Shaping a minibinder against a glutaredoxin domain

The target was a glutaredoxin domain-containing protein from Aquificaceae, and the sequence used may represent just one domain of it.

Target sequence: MKFLLVTQEVCPRCDRAKKLLREVQREVPFEWEEVDMYEMLDTFTYLGIATTPVLLLEDEDEDYTEEHILFMGELPRKWRLKEIIESYIEKYAEPEREAV

The binder was a miniprotein of 72 residues.

Starting sequence: QNRMERKLSKESFEELRNFILKYLSAKGKGKLAEIVVSKIRGKTIGQMRDIMKEEVTDKQDLIDIFFVLNAQ

In silico complex, binder last:
Amino acid sequence: MKFLLVTQEVCPRCDRAKKLLREVQREVPFEWEEVDMYEMLDTFTYLGIATTPVLLLEDEDEDYTEEHILFMGELPRKWRLKEIIESYIEKYAEPEREAV
Amino acid sequence: QNRMERKLSKESFEELRNFILKYLSAKGKGKLAEIVVSKIRGKTIGQMRDIMKEEVTDKQDLIDIFFVLNAQ
């Protein structure tokens, strides 16, 4: 599983979000990728999103719903962001040690 | 409940229309602004999206207009 941080070119909140995700990544094993909002215009219009950054759970089929949204706007403090990420990992990650 | 099938209220459409006219005219694109606002009148959000993607070729212009649309 991988997360997407949807950003804009001139976006101080996006810059802070990238720094924060790198800090959390030192404590929690997860993958994430920055995506320019232009690549997500249809998704943003479908979901009615009018802000950046947005932290999403990547969907391989691009069938995004509100459940894929971890957070919109200024990301929360590190301890809270860690909790949110860990919750999504627990709920959506593939079991690695047991057969499904 | 599909947002793409909804139409904007008159107030929301006028807000979007006024933004498009002012924004694009400030960039010397007043003719494009008139074409866009004429084509999107009375359309659903999904139809407006498709029209604007076709008519507005500048990447940043499209993003800025979409933010106003998505806020409605």

The site centered on a helical stretch of the target, from M37 to Y46, and the loop after it, from G48 to T52. The binder laid its fourth helix across this surface, with its third helix and N-terminal loop alongside. Every structure and binding outcome described here was computed rather than measured. A script chose the replacements, and each design was compared with the parent sequence, meaning the best design up to that point.

With K59T in place, predicted binding fell. K59, on the binder's fourth helix, had rested against target Y38, and threonine still did. The contacts alone did not explain the drop, though a long, positive side chain may be preferable near the acidic target residue D36.

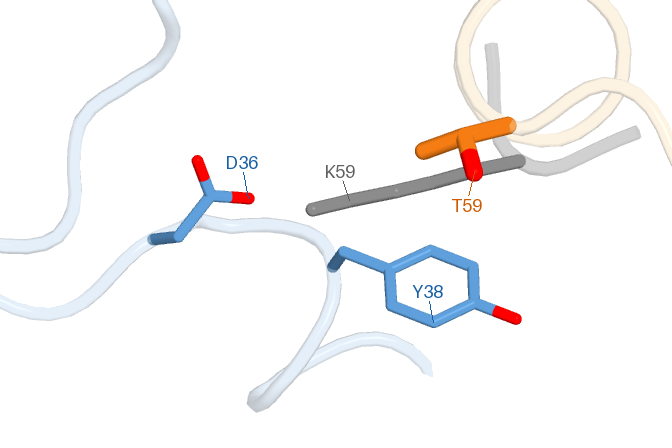
K59T beside target D36 and Y38, with the old side chain in gray, the new one in orange and target residues in blue. Only one of the repeated predictions is pictured each time, with dashes for its possible hydrogen bonds; the discussion ignores those that don't recur across predictions.

For the K59R variant, the interface was predicted to bind about as well as before. Arginine kept the contact with target Y38 and formed a salt bridge to D36. It preserved lysine's reach and charge, but the new bridge brought no clear advantage, so lysine stayed.

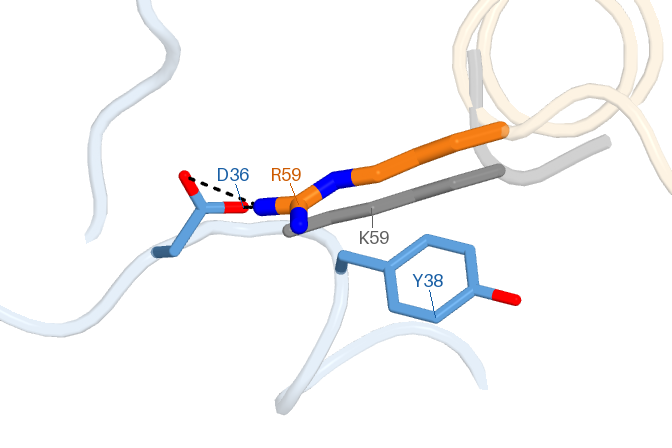
K59R with target D36 and Y38.

The predicted effect of R3L was a large loss of binding. In the binder's N-terminal loop, R3 had hydrogen-bonded to the backbone of target T45 and lain against G48. Leucine has no side-chain donor for such a bond, and the variant could not be placed reliably on the target.

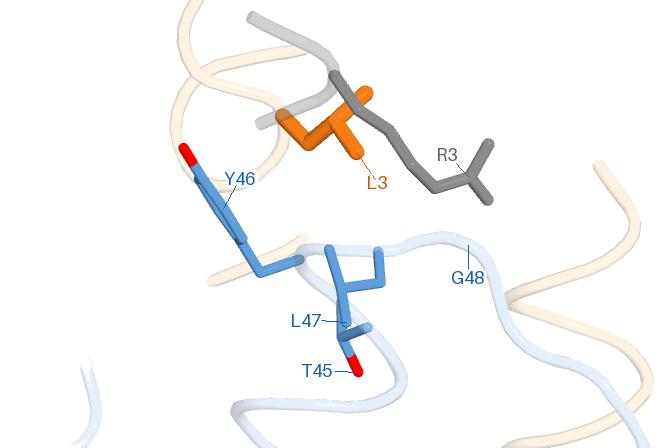
R3L with target T45, Y46, L47 and G48.

When L69E was applied, the modelled interaction weakened. L69, on the fourth helix, had only grazed target T45, and glutamate made no consistent contact. The neighboring binder residue N70 also lost its hydrogen bond and packing with T45, suggesting that the damage was indirect.

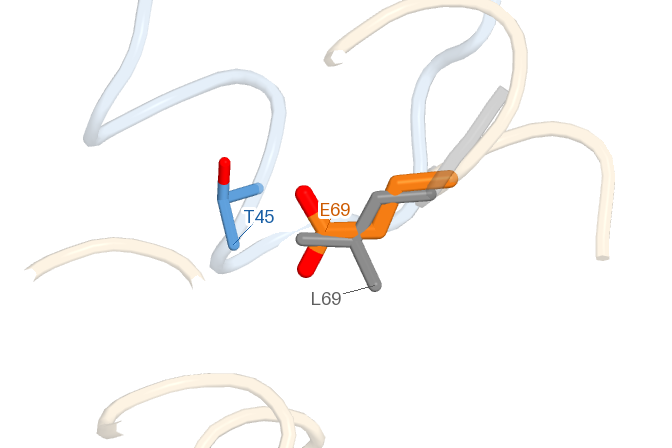
L69E with target T45.

As far as predicted binding went, L62M/I63Q was detrimental. On the fourth helix, methionine kept the contact of L62 with target L41 and added Y38, while glutamine kept the contact of I63 with M37 but lost Y38. Binder K59 gained a salt bridge to target D36. A polar amide may have suited this hydrophobic patch poorly, but the two replacements could not be judged separately.

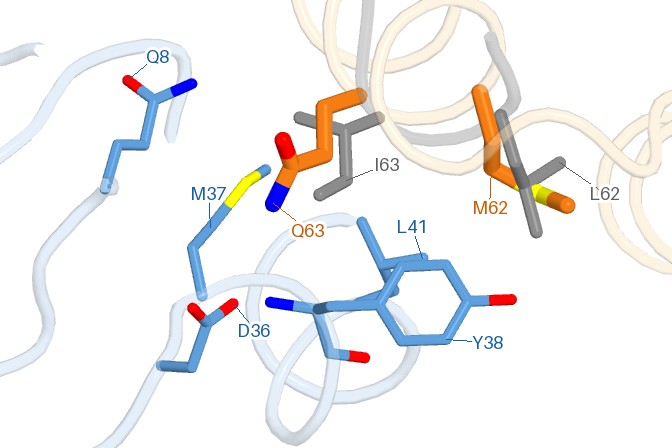
L62M/I63Q with target Q8, D36, M37, Y38 and L41.

With R3N in place, predicted binding fell sharply. No dependable bound arrangement emerged to replace the one in which R3 met target T45 and G48. Asparagine can donate hydrogen bonds, so polarity alone seemed insufficient, and arginine's length or charge probably mattered.

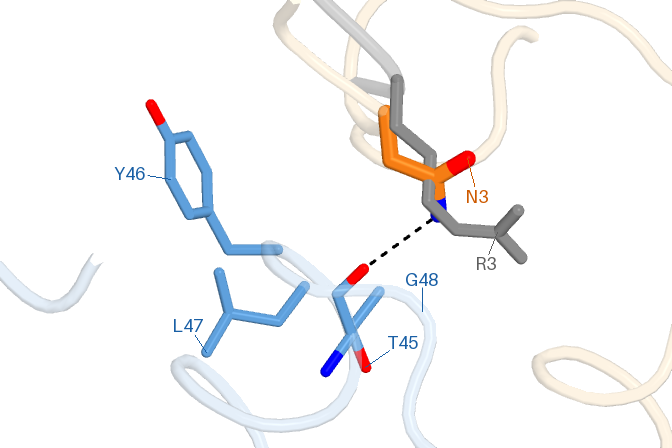
R3N with target T45, Y46, L47 and G48.

The L62E/A71G variant was predicted to bind worse. Binder residue 62 left target L41 to pack against and hydrogen-bond with Y38, while residue 71 still only brushed A50. Binder N2 picked up target Y46, but K53 lost its salt bridge to target D42, and N70 lost its hold on T45. Either a charge beside a hydrophobic patch or a helix-loosening glycine could have been responsible.

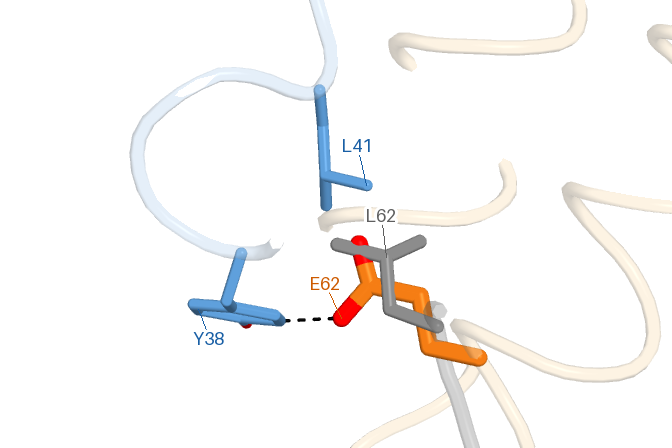
L62E, from the L62E/A71G design, with target Y38 and L41.

The effect of I63V/F66Y was a reduction in predicted binding. Valine still met target M37 and Y38, and tyrosine still met L41, so the contacts offered no explanation. Tyrosine's hydroxyl can be costly in a nonpolar setting, but this pair did not isolate it.

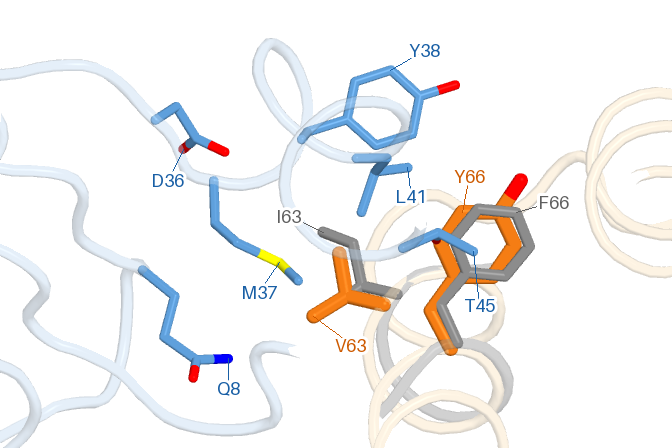
I63V/F66Y with target Q8, D36, M37, Y38, L41 and T45.

When R49K/N70D was applied, the modelled interaction weakened greatly, and the binder's placement became uncertain. R49, on the third helix, had lain against target D42 and T45. Binder N70 had hydrogen-bonded to T45 and the backbone of I49 while nestling against T45, G48, I49 and A50. Aspartate swaps an amide donor for a negative charge, a plausible cause, although N70D was never tested alone.

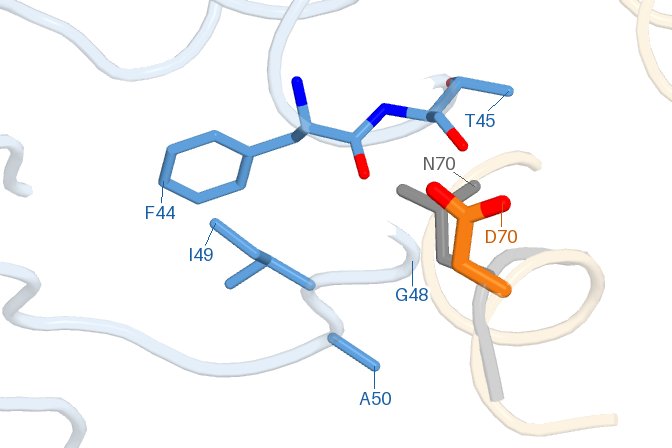
N70D, from R49K/N70D laid onto the parent's pose, with target F44, T45, G48, I49 and A50.

For predicted binding, L69T was unfavorable. Threonine gave up leucine's faint contact with target T45, and binder N70 again lost its hydrogen bond and packing there, although binder F67 gained a contact with target F44. With two different replacements causing the same loss, L69 appeared to help position its neighbor.

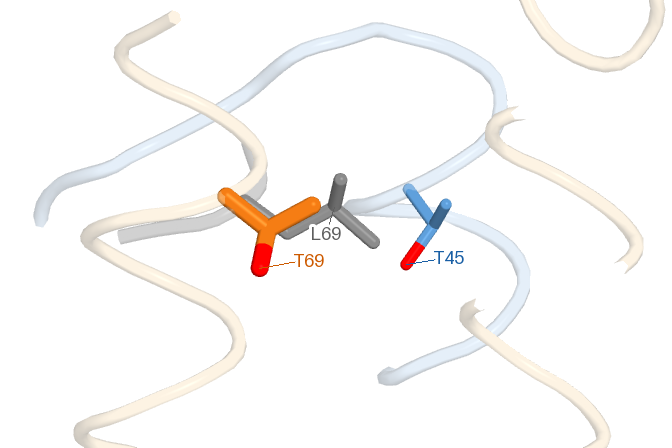
L69T with target T45.

With K53T in place, predicted binding dropped. K53, on the third helix, had formed a salt bridge with target D42, whereas the short, neutral threonine found no lasting partner. The lost charge pair was the simplest explanation.

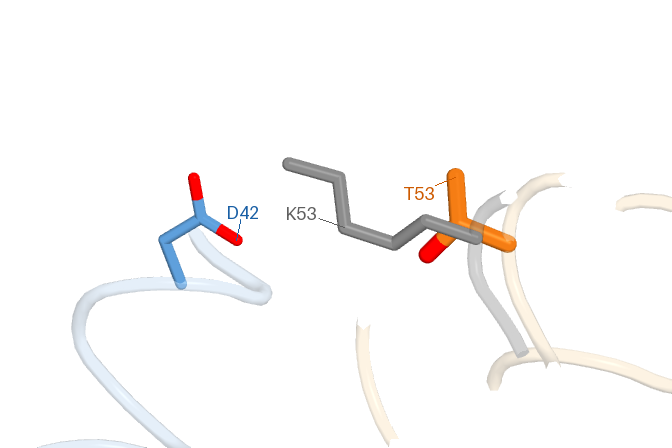
K53T with target D42.

The R3F/K53E variant was predicted to bind far worse, and it had no trustworthy position on the target. Phenylalanine could not supply arginine's side-chain hydrogen bonding near target T45, and glutamate put a negative charge where lysine had paired with target D42. Both positions had already proved sensitive alone, so both may have contributed.

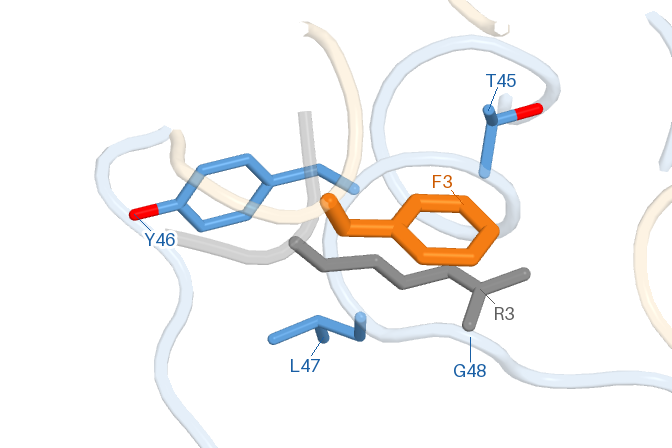
R3F, from the R3F/K53E design, with target T45, Y46, L47 and G48.

The effect of F67L was a large gain in predicted binding. Leucine, on the fourth helix, touched the same target residues as phenylalanine, M37, A50 and T51, and binder K59 gained a salt bridge to target D36. Since such a bridge had also appeared without benefit, a likelier reason was that the smaller, more flexible hydrophobic side chain let the helix seat better. This design became the parent sequence.

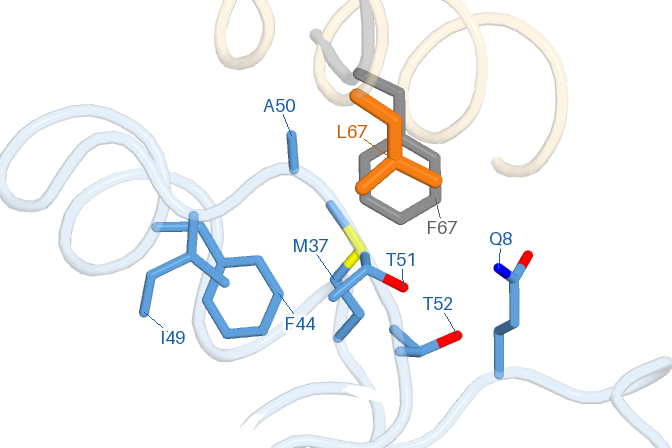
F67L with target Q8, M37, F44, I49, A50, T51 and T52.

When K59G/I63Q was applied, the modelled interaction weakened severely, leaving no credible bound arrangement. In the new parent, K59 had formed salt bridges with target E9 and D36 and leaned on Y38, while I63 covered M37 and Y38. Glycine removed the first side chain and glutamine made the second polar, probably undermining this end of the helix together.

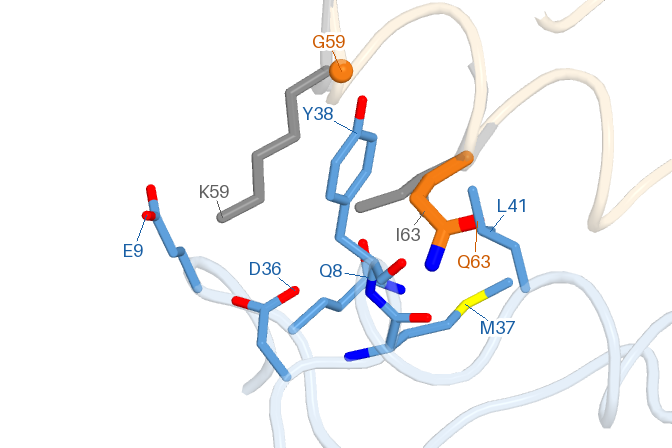
K59G/I63Q laid onto the parent's pose, with target Q8, E9, D36, M37, Y38 and L41.

As far as predicted binding went, N2S was roughly neutral. N2, in the binder's N-terminal loop, had merely skimmed target Y46, and serine made no regular contact. There was apparently little to lose here, and the parent sequence was kept.

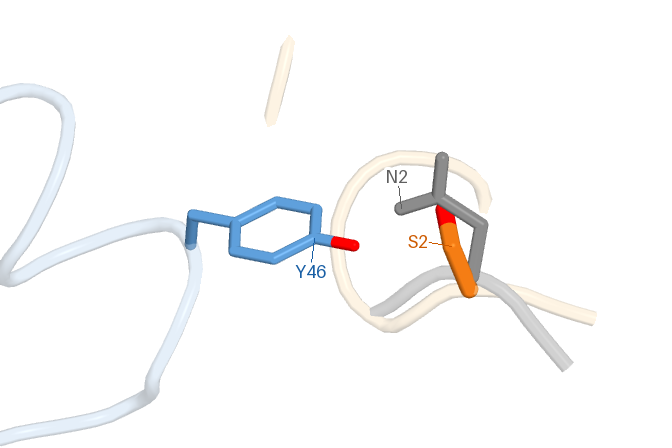
N2S with target Y46.

With F66Y/L67A in place, predicted binding fell steeply. Tyrosine still lay against target L41, but alanine gave up leucine's packing on M37, A50 and T51, retaining only a faint touch of A50. Binder N70 also lost a hydrogen bond it had made in the parent to the backbone of target F44. Alanine probably left the space underfilled, though F66Y may have shared the blame.

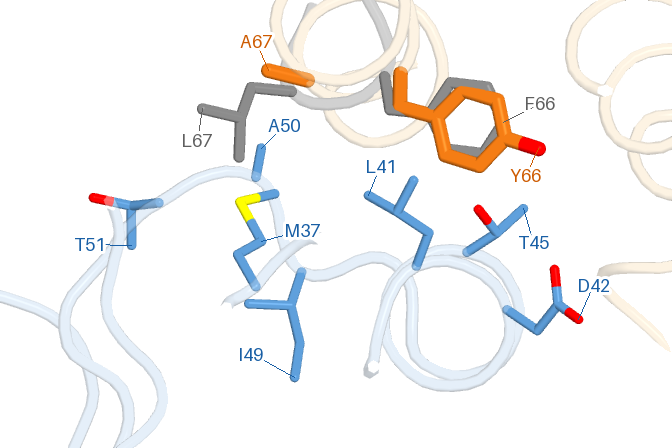
F66Y/L67A with target M37, L41, D42, T45, I49, A50 and T51.

For the Q60H/I63V variant, the interface was predicted to bind better. Binder Q60, on the fourth helix, had hydrogen-bonded to target Q8, whereas histidine bonded to and packed against E9. Valine kept M37 and Y38 and added Q8. Binder D64 gained a hydrogen bond to Q8 and L62 reached Y38, while K59 lost its bridge to D36. The helix seemed to engage the target's Q8 and E9 loop more fully, but neither replacement could take sole credit, particularly as I63V had earlier been part of a poorer design. Both were carried into the parent sequence.

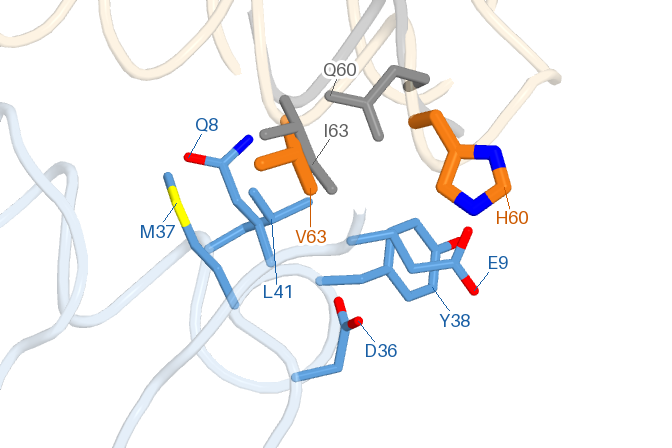
Q60H/I63V with target Q8, E9, D36, M37, Y38 and L41.

The effect of R49A was an improvement in predicted binding. In the parent, binder R49 had packed against target D42 and T45 and formed a salt bridge with D42, whereas alanine scarcely reached T45. Binder K53 gained a contact with target L41, but N70 lost G48, and binder D50 came close to the like-charged D42. These changes did not readily explain the gain, though removing a long side chain may have eased crowding. The replacement was kept.

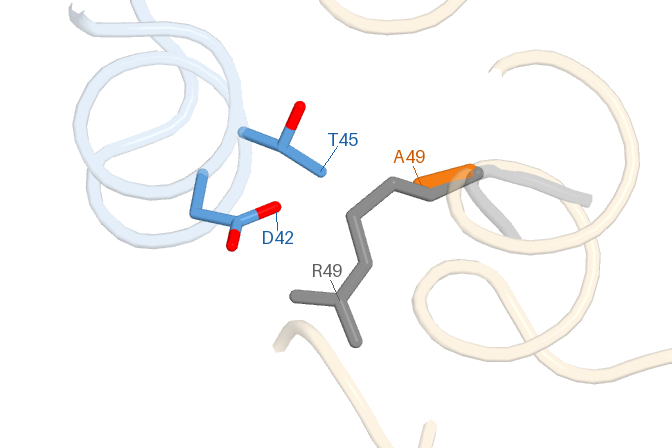
R49A with target D42 and T45.

The best design overall therefore carried R49A/Q60H/I63V/F67L. It was predicted to bind far better than the starting sequence, with a confidently modelled interface.

Final sequence: QNRMERKLSKESFEELRNFILKYLSAKGKGKLAEIVVSKIRGKTIGQMADIMKEEVTDKHDLVDIFLVLNAQ

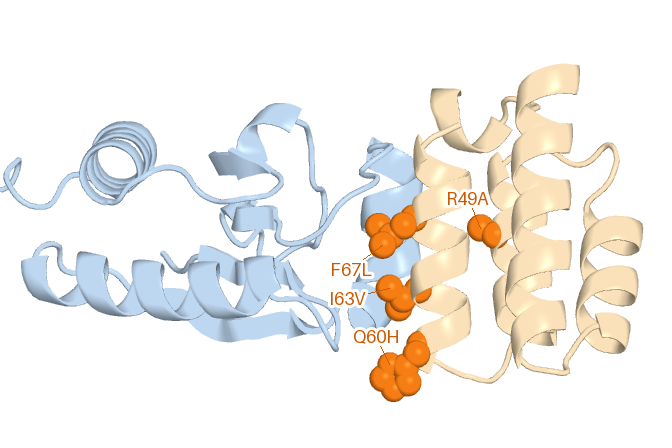
The final complex, with the target in pale blue, the binder in pale orange and side chains that differ from the start as orange spheres.

Taken together, the predictions favored a hydrophobic face on the binder's fourth helix, with L62, V63 and F66 covering target M37, Y38 and L41. Against target M37, A50 and T51, position 67 did best with a medium-sized aliphatic side chain, and leucine there gave the largest single step. Around this core, the predictions favored R3 at the backbone of target T45, a positive K53 facing D42, and the amide of N70 bonding to T45 and the backbones of F44 and I49, apparently supported by L69. Position 59 suited lysine or arginine beside target Y38, H60 and D64 supplied hydrogen bonds to target E9 and Q8, and position 49 did better with alanine than arginine.

The predictions argued against replacing R3, removing the positive charge at 53 or 59, or putting glutamate or threonine at 69. On the less certain evidence of paired replacements, they also disfavored acids at 62 and 70, glutamine at 63, tyrosine at 66 and alanine at 67. Fit appeared to matter more than added salt bridges, since gaining one did not ensure better predicted binding and giving one up sometimes accompanied an improvement.